Nanobody variants against a Bacillus MinD family ATPase domain protein

A phenylalanine on a strand of the target, a MinD family ATPase domain protein from Bacillus, marked a site that also took in hydrophobic helical residues and an acidic C-terminal end. All structures and outcomes described here were computed predictions, not experimental measurements.

The target sequence, possibly one domain of the protein, was: MEYTTTCNLELSERFDYVTIDLEKQFFCIDVVNLQSNTAVLKISINLEKDETMVEGNIIQYDTLYIDTLLQGLKCIAQTCIDRNLRNQEELFAFLEEN

The starting nanobody was: DVQLVESGGGLVQPGGSLRLSCAASGFTFSLRGMSWFRQAPGKEREFIGAISWYGGGTYYAVSEKGRFTISRDNSKNTLYLQMNSLRPEDTAVYYCAAGYRLEVGTSEEDYKYWGQGTLVTVSS

This is the structural model for those sequences.
Amino acid sequence: MEYTTTCNLELSERFDYVTIDLEKQFFCIDVVNLQSNTAVLKISINLEKDETMVEGNIIQYDTLYIDTLLQGLKCIAQTCIDRNLRNQEELFAFLEEN
Amino acid sequence: DVQLVESGGGLVQPGGSLRLSCAASGFTFSLRGMSWFRQAPGKEREFIGAISWYGGGTYYAVSEKGRFTISRDNSKNTLYLQMNSLRPEDTAVYYCAAGYRLEVGTSEEDYKYWGQGTLVTVSS
Repeated sequence: MEYTTTCNLELSERFDYVTIDLEKQFFCIDVVNLQSNTAVLKISINLEKDETMVEGNIIQYDTLYIDTLLQGLKCIAQTCIDRNLRNQEELFAFLEEN
Repeated sequence: DVQLVESGGGLVQPGGSLRLSCAASGFTFSLRGMSWFRQAPGKEREFIGAISWYGGGTYYAVSEKGRFTISRDNSKNTLYLQMNSLRPEDTAVYYCAAGYRLEVGTSEEDYKYWGQGTLVTVSS
């Protein structure tokens, strides 16, 4: 089956959780485009200070898309704190079991 | 226990619209990619489309030609499929599915949990 995104972004982005620091409540996530295999956005979240930083070509994204993504990433970050998930491997194992 | 319960199926005339819902329980809905598949009589189950865990990324099979819209409401643990301009060939049992992880895929193997399905019949 051939797949196209006629009204959305290209098929599949991968989120690499590069940094999960529970003590500092600091998280870095790379958004990787699977077609180019390159990071298209780099996102930093500090939950303690309620601060986020997005690096990359944000202009090519709908503002609502970015806001929705950031809200979701904060939810994952909080989950990592609540469940003591210290790296990507532990996060993914948690998701496989829950 | 995990449950995915589809609803909203029924009989509709060609050119009509239906909105399907999938109510999820027993797992962390907001952290999983979700998908819709369908199975017409005598055919294999086929991918319709998927939506990322956060709701921003949506993906559709070319065959639907922009007639279907997938959405989710993580506060209600519910996945939706809006179907417009329905045709007789859209007659099928429609299934929702939940992924193993945050991302989505196009194969049945990418999905851990499956609903029982809801029948959509498009007929004059």

Numbering ran sequentially along each chain, without an antibody scheme. Every trial mutated the best binder so far, called the template. Initially, CDR1 lay against the target's C-terminal end, CDR2 covered target F15 and the helical stretch from Y65 to I76, and CDR3 reached from the strand to target E96.

Trial 1 changed L to H at position 31 and R to H at position 32, in CDR1. L31 had rested on target I76 and L95, and R32 had hydrogen-bonded to the backbone of target L95 and N98. With these mutations, the binder was predicted to grip worse. No reliable pose emerged, but histidine may have lacked the reach of R32.

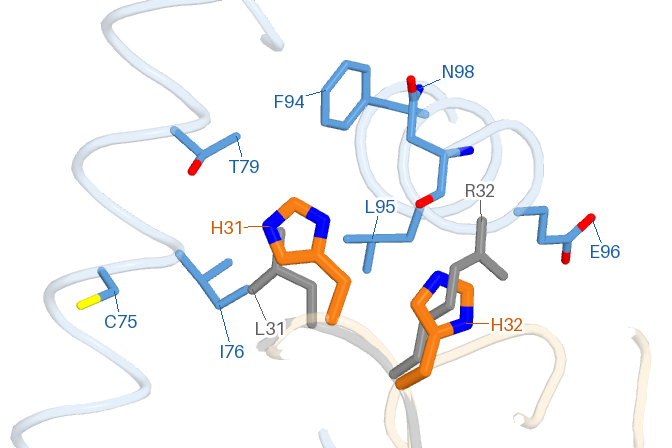
L to H at position 31 and R to H at 32 near target I76, L95 and N98, with old side chains gray, new ones orange and target residues blue. Here and below, any dashes link polar atoms that lie close in one sampled model; only those that persist from model to model count as bonds in the text.

Trial 2 changed Y to F at position 54 and G to I at position 56, in CDR2. Y54 had packed against target F15, Y65, T68 and L69 and hydrogen-bonded to Y65, while G56 had grazed target Y65 and T68. Modeling suggested that the binder lost affinity. Its placement was uncertain, though losing the tyrosine hydroxyl was one plausible cost.

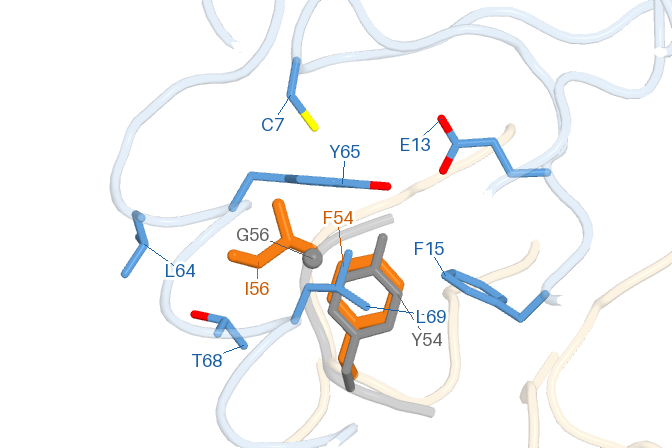
Y to F at position 54 and G to I at 56, near target F15, Y65 and T68.

Trial 3 changed F to M at position 27, Y to L at position 54 and Y to N at position 100. Unlike the well-packed Y54, F27 had only brushed target N98, and Y100 target L95 and E96. The combination made for a far worse predicted binder. Without a dependable structure, the missing ring at 54 was only a suspected cause.

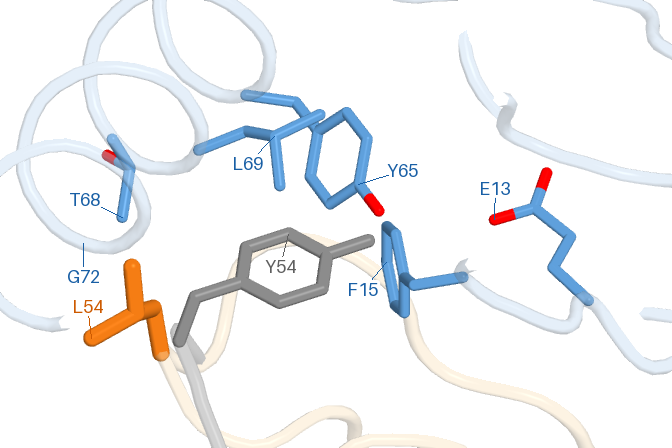
Y to L at position 54, near target F15, Y65 and L69.

Trial 4 changed G to P at position 56, beside target Y65 and T68, and L to P at position 102, where the CDR3 leucine had contacted target Y17, I76 and L95. Against the template, the pair likely lost on binding. The variant could not be placed reliably; proline may have distorted either loop.

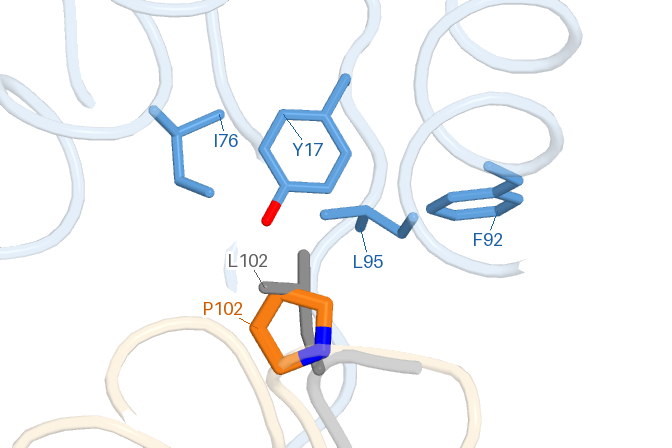
L to P at position 102, near target Y17, I76 and L95.

Trial 5 changed W to Y at position 53 and T to Q at position 58. W53 had covered target G72, L73 and I76, and T58 had skimmed target T5 and L9. The variant was predicted to bind more loosely. Its pose was unresolved, but a smaller ring might cover less of the helix surface exposed at the glycine.

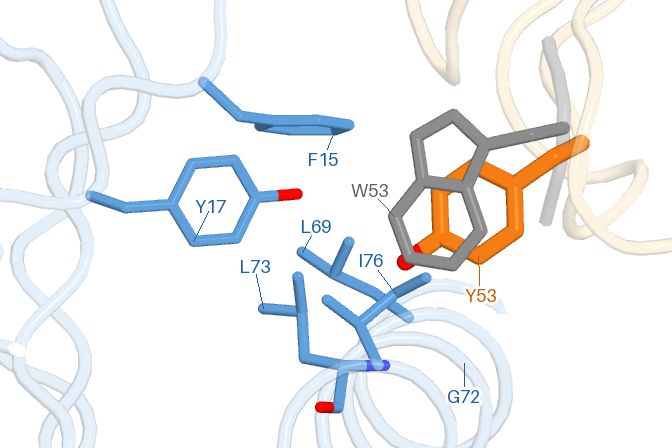
W to Y at position 53, near target G72, L73 and I76.

Trial 6 changed Y to I at position 54, facing target F15 and Y65, and R to K at position 101, where arginine had touched target F92 and formed a salt bridge with E96. The modeled grip was far worse, with no trustworthy pose. Both aliphatic replacements of Y54 had accompanied large losses, suggesting a need for its ring, although neither was tested alone.

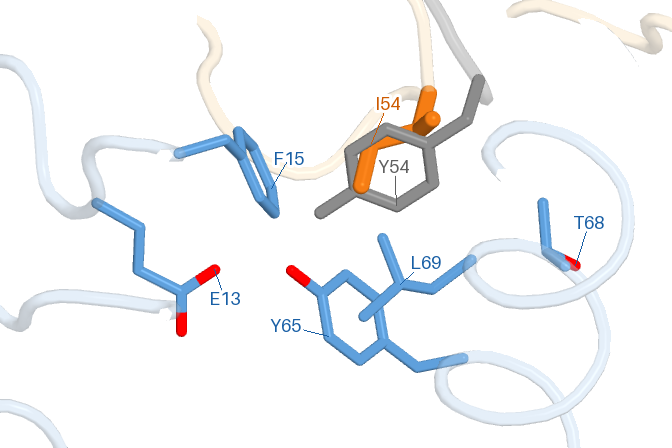
Y to I at position 54, near target F15, Y65 and L69.

Trial 7 changed T to W at position 28, L to H at position 31 and G to F at position 56. T28 had shared a backbone hydrogen bond with target N98, L31 had met target I76 and L95, and G56 had made only glancing contact. Modeling suggested that affinity was retained. In a shifted pose, W28 added packing against target T79 and F94, H31 bonded to the target L95 backbone, and F56 met target L64, Y65 and T68. Lost contacts, Y54 with target T68 and L102 with target Y17, may have offset these gains.

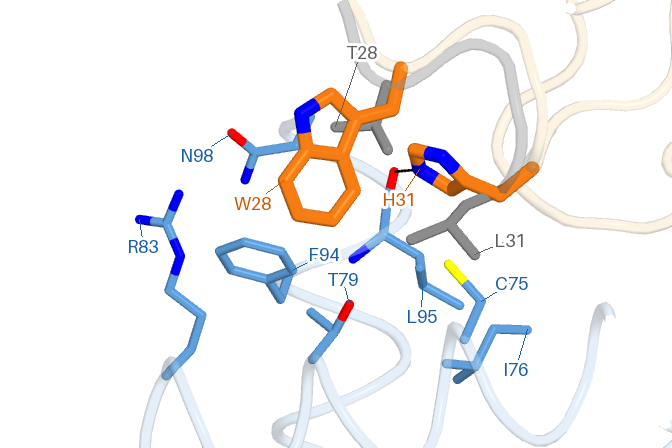
T to W at position 28 and L to H at 31, near target T79, F94 and L95.

Trial 8 changed T to H at position 58, which had skimmed target T5 and L9, and T to M at position 106, which had no lasting contact. This made for a worse predicted binder. No reliable pose resulted, and the sparse original contacts did not explain the loss.

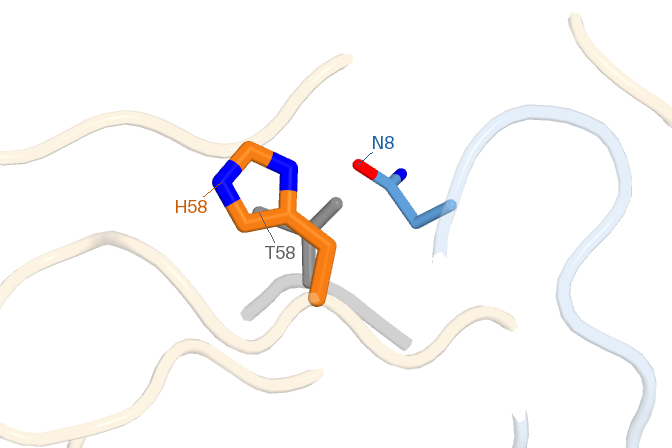
T to H at position 58, laid onto the template's pose near target N8.

Trial 9 changed L to F at position 31, against target I76 and L95, and E to A at position 108, which had no stable partner. The pair likely won on binding and became the template. The pose shifted, and F31 added target C75 while A108 stayed free. R32 bonded to the target E96 backbone, W53 reached target F15 and Y54 bonded to target E13, though L102 left target Y17. The larger ring plausibly filled the hydrophobic patch better.

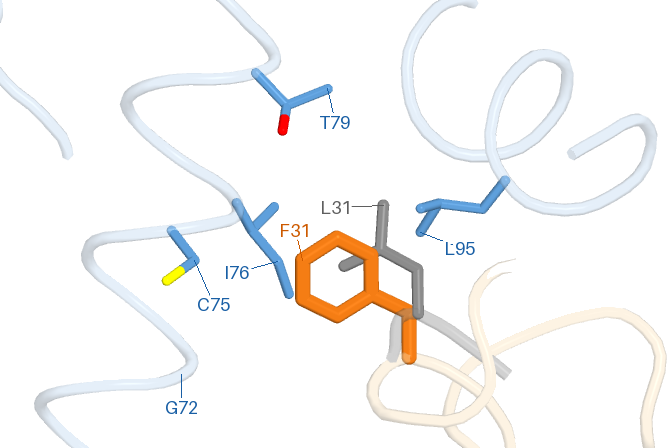
L to F at position 31, near target C75, I76 and L95.

Trial 10 changed Y to R at position 100, R to A at position 101 and E to R at position 103, all in CDR3. Y100 had packed against target E96, R101 had held target F92 and E96, and E103 had met target R14 and the F15 backbone. The binder was predicted to grip better, and all three mutations were carried forward. In another shifted pose, A101 nestled against target F92, L95 and E96, R103 touched target L34, and R100 only grazed target E96. R32 took over the salt bridge to that glutamate, and F31 gained target F94 and N98. A compact residue at 101 may have allowed a closer fit.

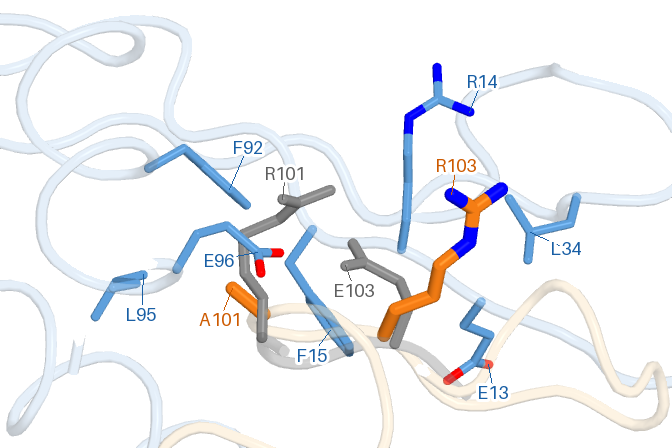
R to A at position 101 and E to R at 103, near target L34, F92 and E96.

Trial 11 changed T to A at position 58, which had brushed target Y3, and R to Y at position 103, which had rested on target L34. Computed affinity held about level, and the template stayed. Both new residues made only faint contact, consistent with peripheral roles, although A101 and L102 also shed some packing.

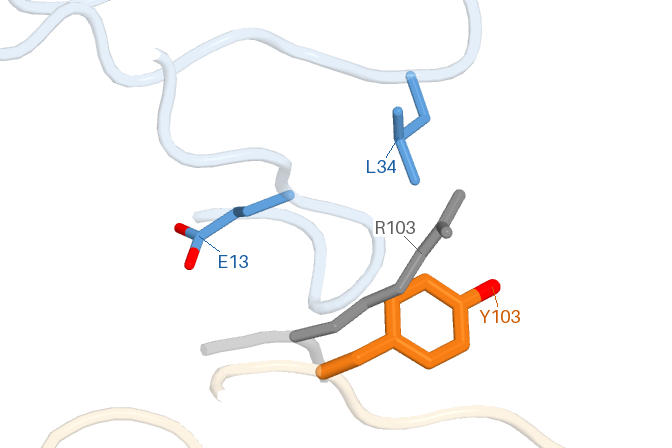
R to Y at position 103, near target E13 and L34.

Trial 12 changed T to M at the lightly engaged position 58, Y to W at position 59 and V to Y at position 104. Y59 had lain on target L11, and V104 had paired backbones with target E13. The result was an essentially unchanged predicted binder. W59 added target E10 and Y104 hydrogen-bonded to target E13, perhaps balanced by L102 leaving target Y17 and I76.

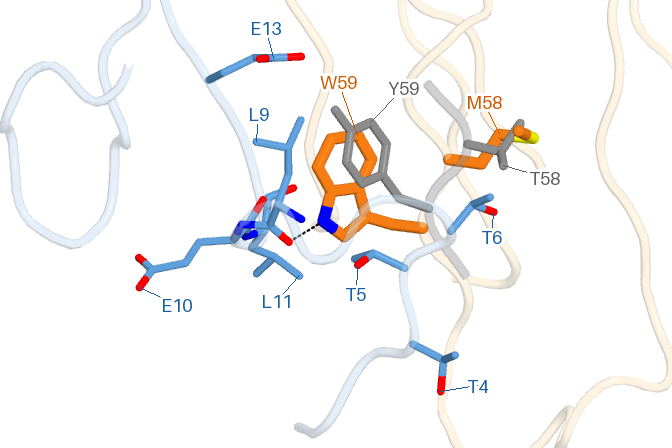
Y to W at position 59 and T to M at 58, near target T5, E10 and L11.

Trial 13 changed F to L at position 31 and L to F at position 102. F31 had contacted target I76, F94, L95 and N98, and L102 had sat among target F15, Y17, I76, F92 and L95. The pair likely lost heavily on binding. No dependable pose was obtained, but phenylalanine may have overfilled the pocket around 102.

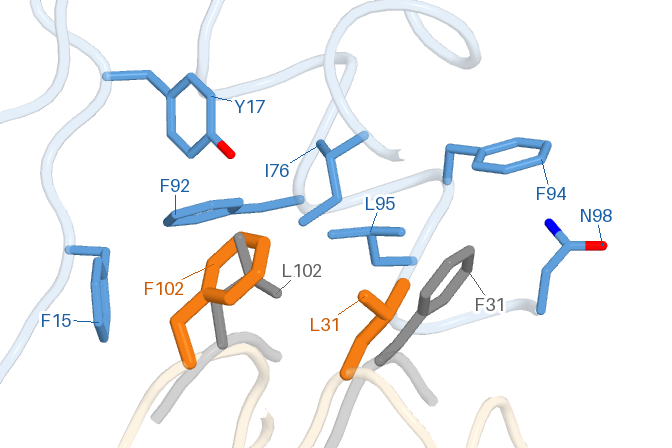
L to F at position 102 and F to L at 31, near target Y17, I76 and L95.

Trial 14 changed F to L at position 31, R to Y at position 100 and R to Y at position 103. The old residues had faced the target's I76 patch, E96 and L34, respectively. The variant was expected to bind more loosely. Y100 packed against target E96 and Y103 against target R14 and L34, but L31 kept only target I76. That thinner packing, with hydrogen bonds lost by R32 and Y54, probably contributed.

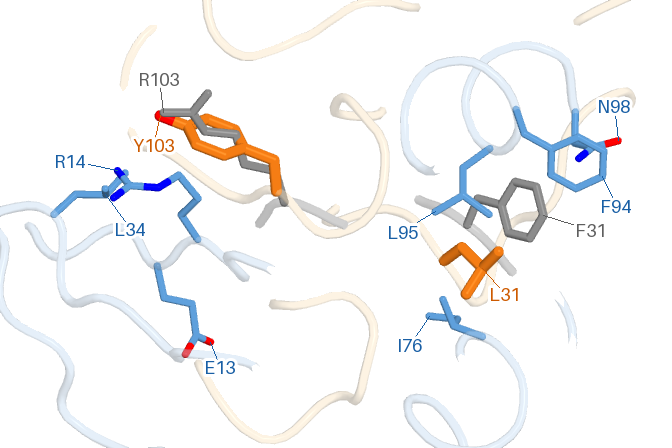
F to L at position 31 and R to Y at 103, near target R14, L34 and I76.

Trial 15 changed F to Q at position 27, which had grazed target N98, and R to H at position 103, which had touched target L34. The predicted grip worsened. Q27 gained a backbone hydrogen bond with target N98, but H103 lost steady contact. F31 also left target F94 and N98, and Y54 left target F15, suggesting an indirect cost in aromatic packing.

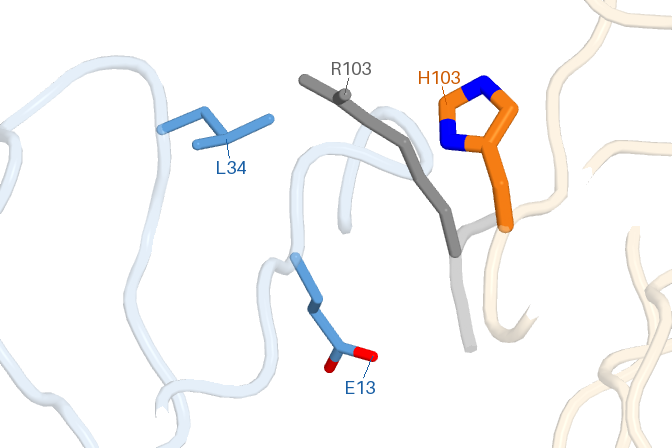
R to H at position 103, near target E13 and L34.

Trial 16 changed G to S at position 57, L to D at position 102 and R to T at position 103. G57 had brushed target Y65, L102 had filled its hydrophobic pocket, and R103 had met target L34. Modeling suggested a large loss of affinity. The pose was uncertain, but burying a carboxylate among nonpolar residues was a probable penalty.

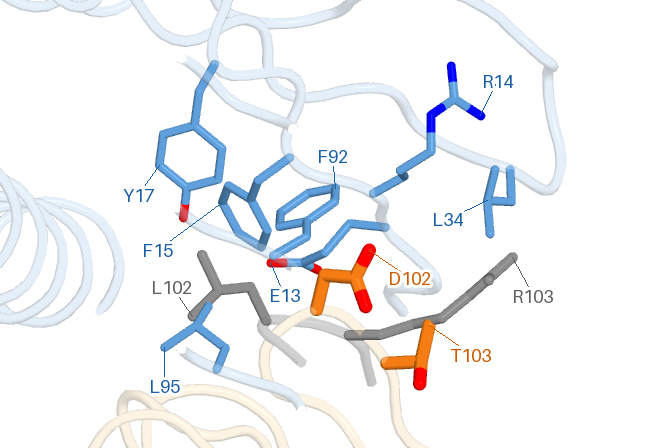
L to D at position 102 and R to T at 103, near target Y17, L34 and F92.

Trial 17 changed F to Y at position 31, on target I76, F94, L95 and N98, and A to P at position 101, on target F92, L95 and E96. This made for a better predicted binder, which became the template. Both positions kept their packing partners, and L102 gained a backbone hydrogen bond with target F15, although target E96 lost its bond to position 101 and its salt bridge to R32. Proline may have steadied CDR3, but its effect was not separated from the tyrosine's.

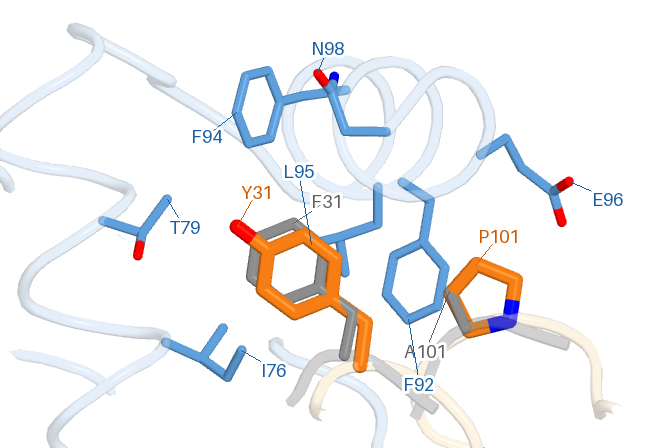
F to Y at position 31 and A to P at 101, near target I76, F92 and L95.

Trial 18 changed R to V at position 32 and G to S at position 56. R32 had bonded to the target E96 backbone, and the G56 backbone to target T5. Against the template, the pair likely lost on binding. S56 met target T68 and R100 formed a salt bridge with target E96, but Y31 left target F94, and V32 made no steady contact, presumably being too short.

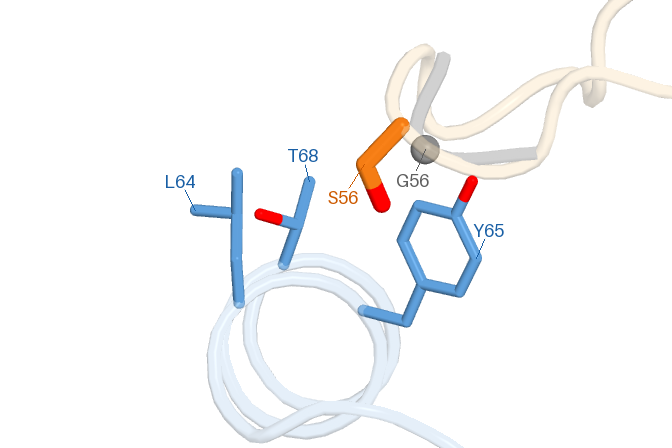
G to S at position 56, near target L64, Y65 and T68.

Trial 19 changed R to E at position 103 and A to E at position 108. R103 had touched target L34 and the like-charged R14, while A108 had no regular partner. The variant was predicted to bind as before, and the template stayed. E103 kept target L34, and R32 regained its salt bridge with target E96. Relief of repulsion may have balanced the lost packing against target R14.

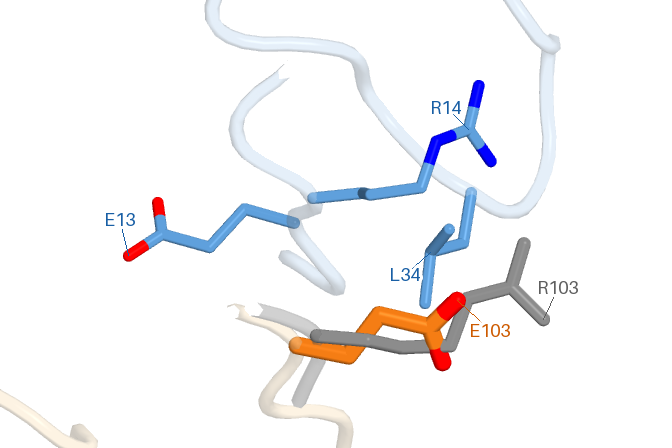
R to E at position 103, near target R14 and L34.

The best design was that of trial 17, carrying Y31, R100, P101, R103 and A108. It was predicted to bind far better than the start, with moderate confidence in its interface.

Its sequence was: DVQLVESGGGLVQPGGSLRLSCAASGFTFSYRGMSWFRQAPGKEREFIGAISWYGGGTYYAVSEKGRFTISRDNSKNTLYLQMNSLRPEDTAVYYCAAGRPLRVGTSAEDYKYWGQGTLVTVSS

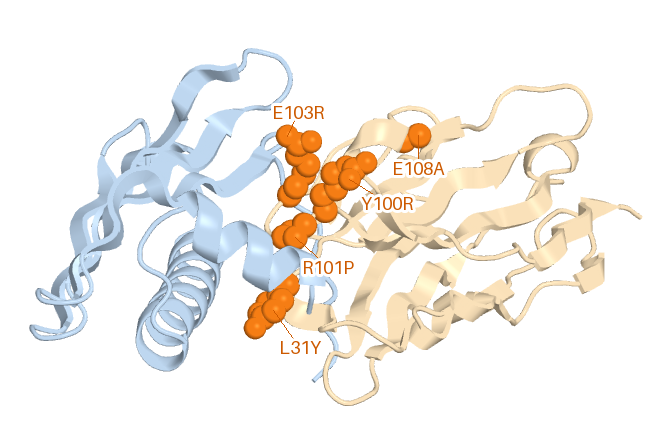
The final complex, with the target pale blue, the binder pale orange and side chains that differ from the start as orange spheres.

For this target, the predictions favored an aromatic residue at binder position 31 against target I76 and L95, W53 over target G72, and Y54 against target F15 and Y65. In CDR3 they favored compact alanine or proline at 101 and leucine at 102, in the pocket lined by target Y17, I76, F92 and L95. Polar support came from R32 and K112 at target E96, and from backbone bonds of L102 and V104 to the target strand. Positions 103 and 108 appeared tolerant of changes in charge. The predictions argued against aliphatic residues at 54, shorter side chains at 32, and proline, aspartate or phenylalanine at 102, although each preference was inferred from mutations made in combination.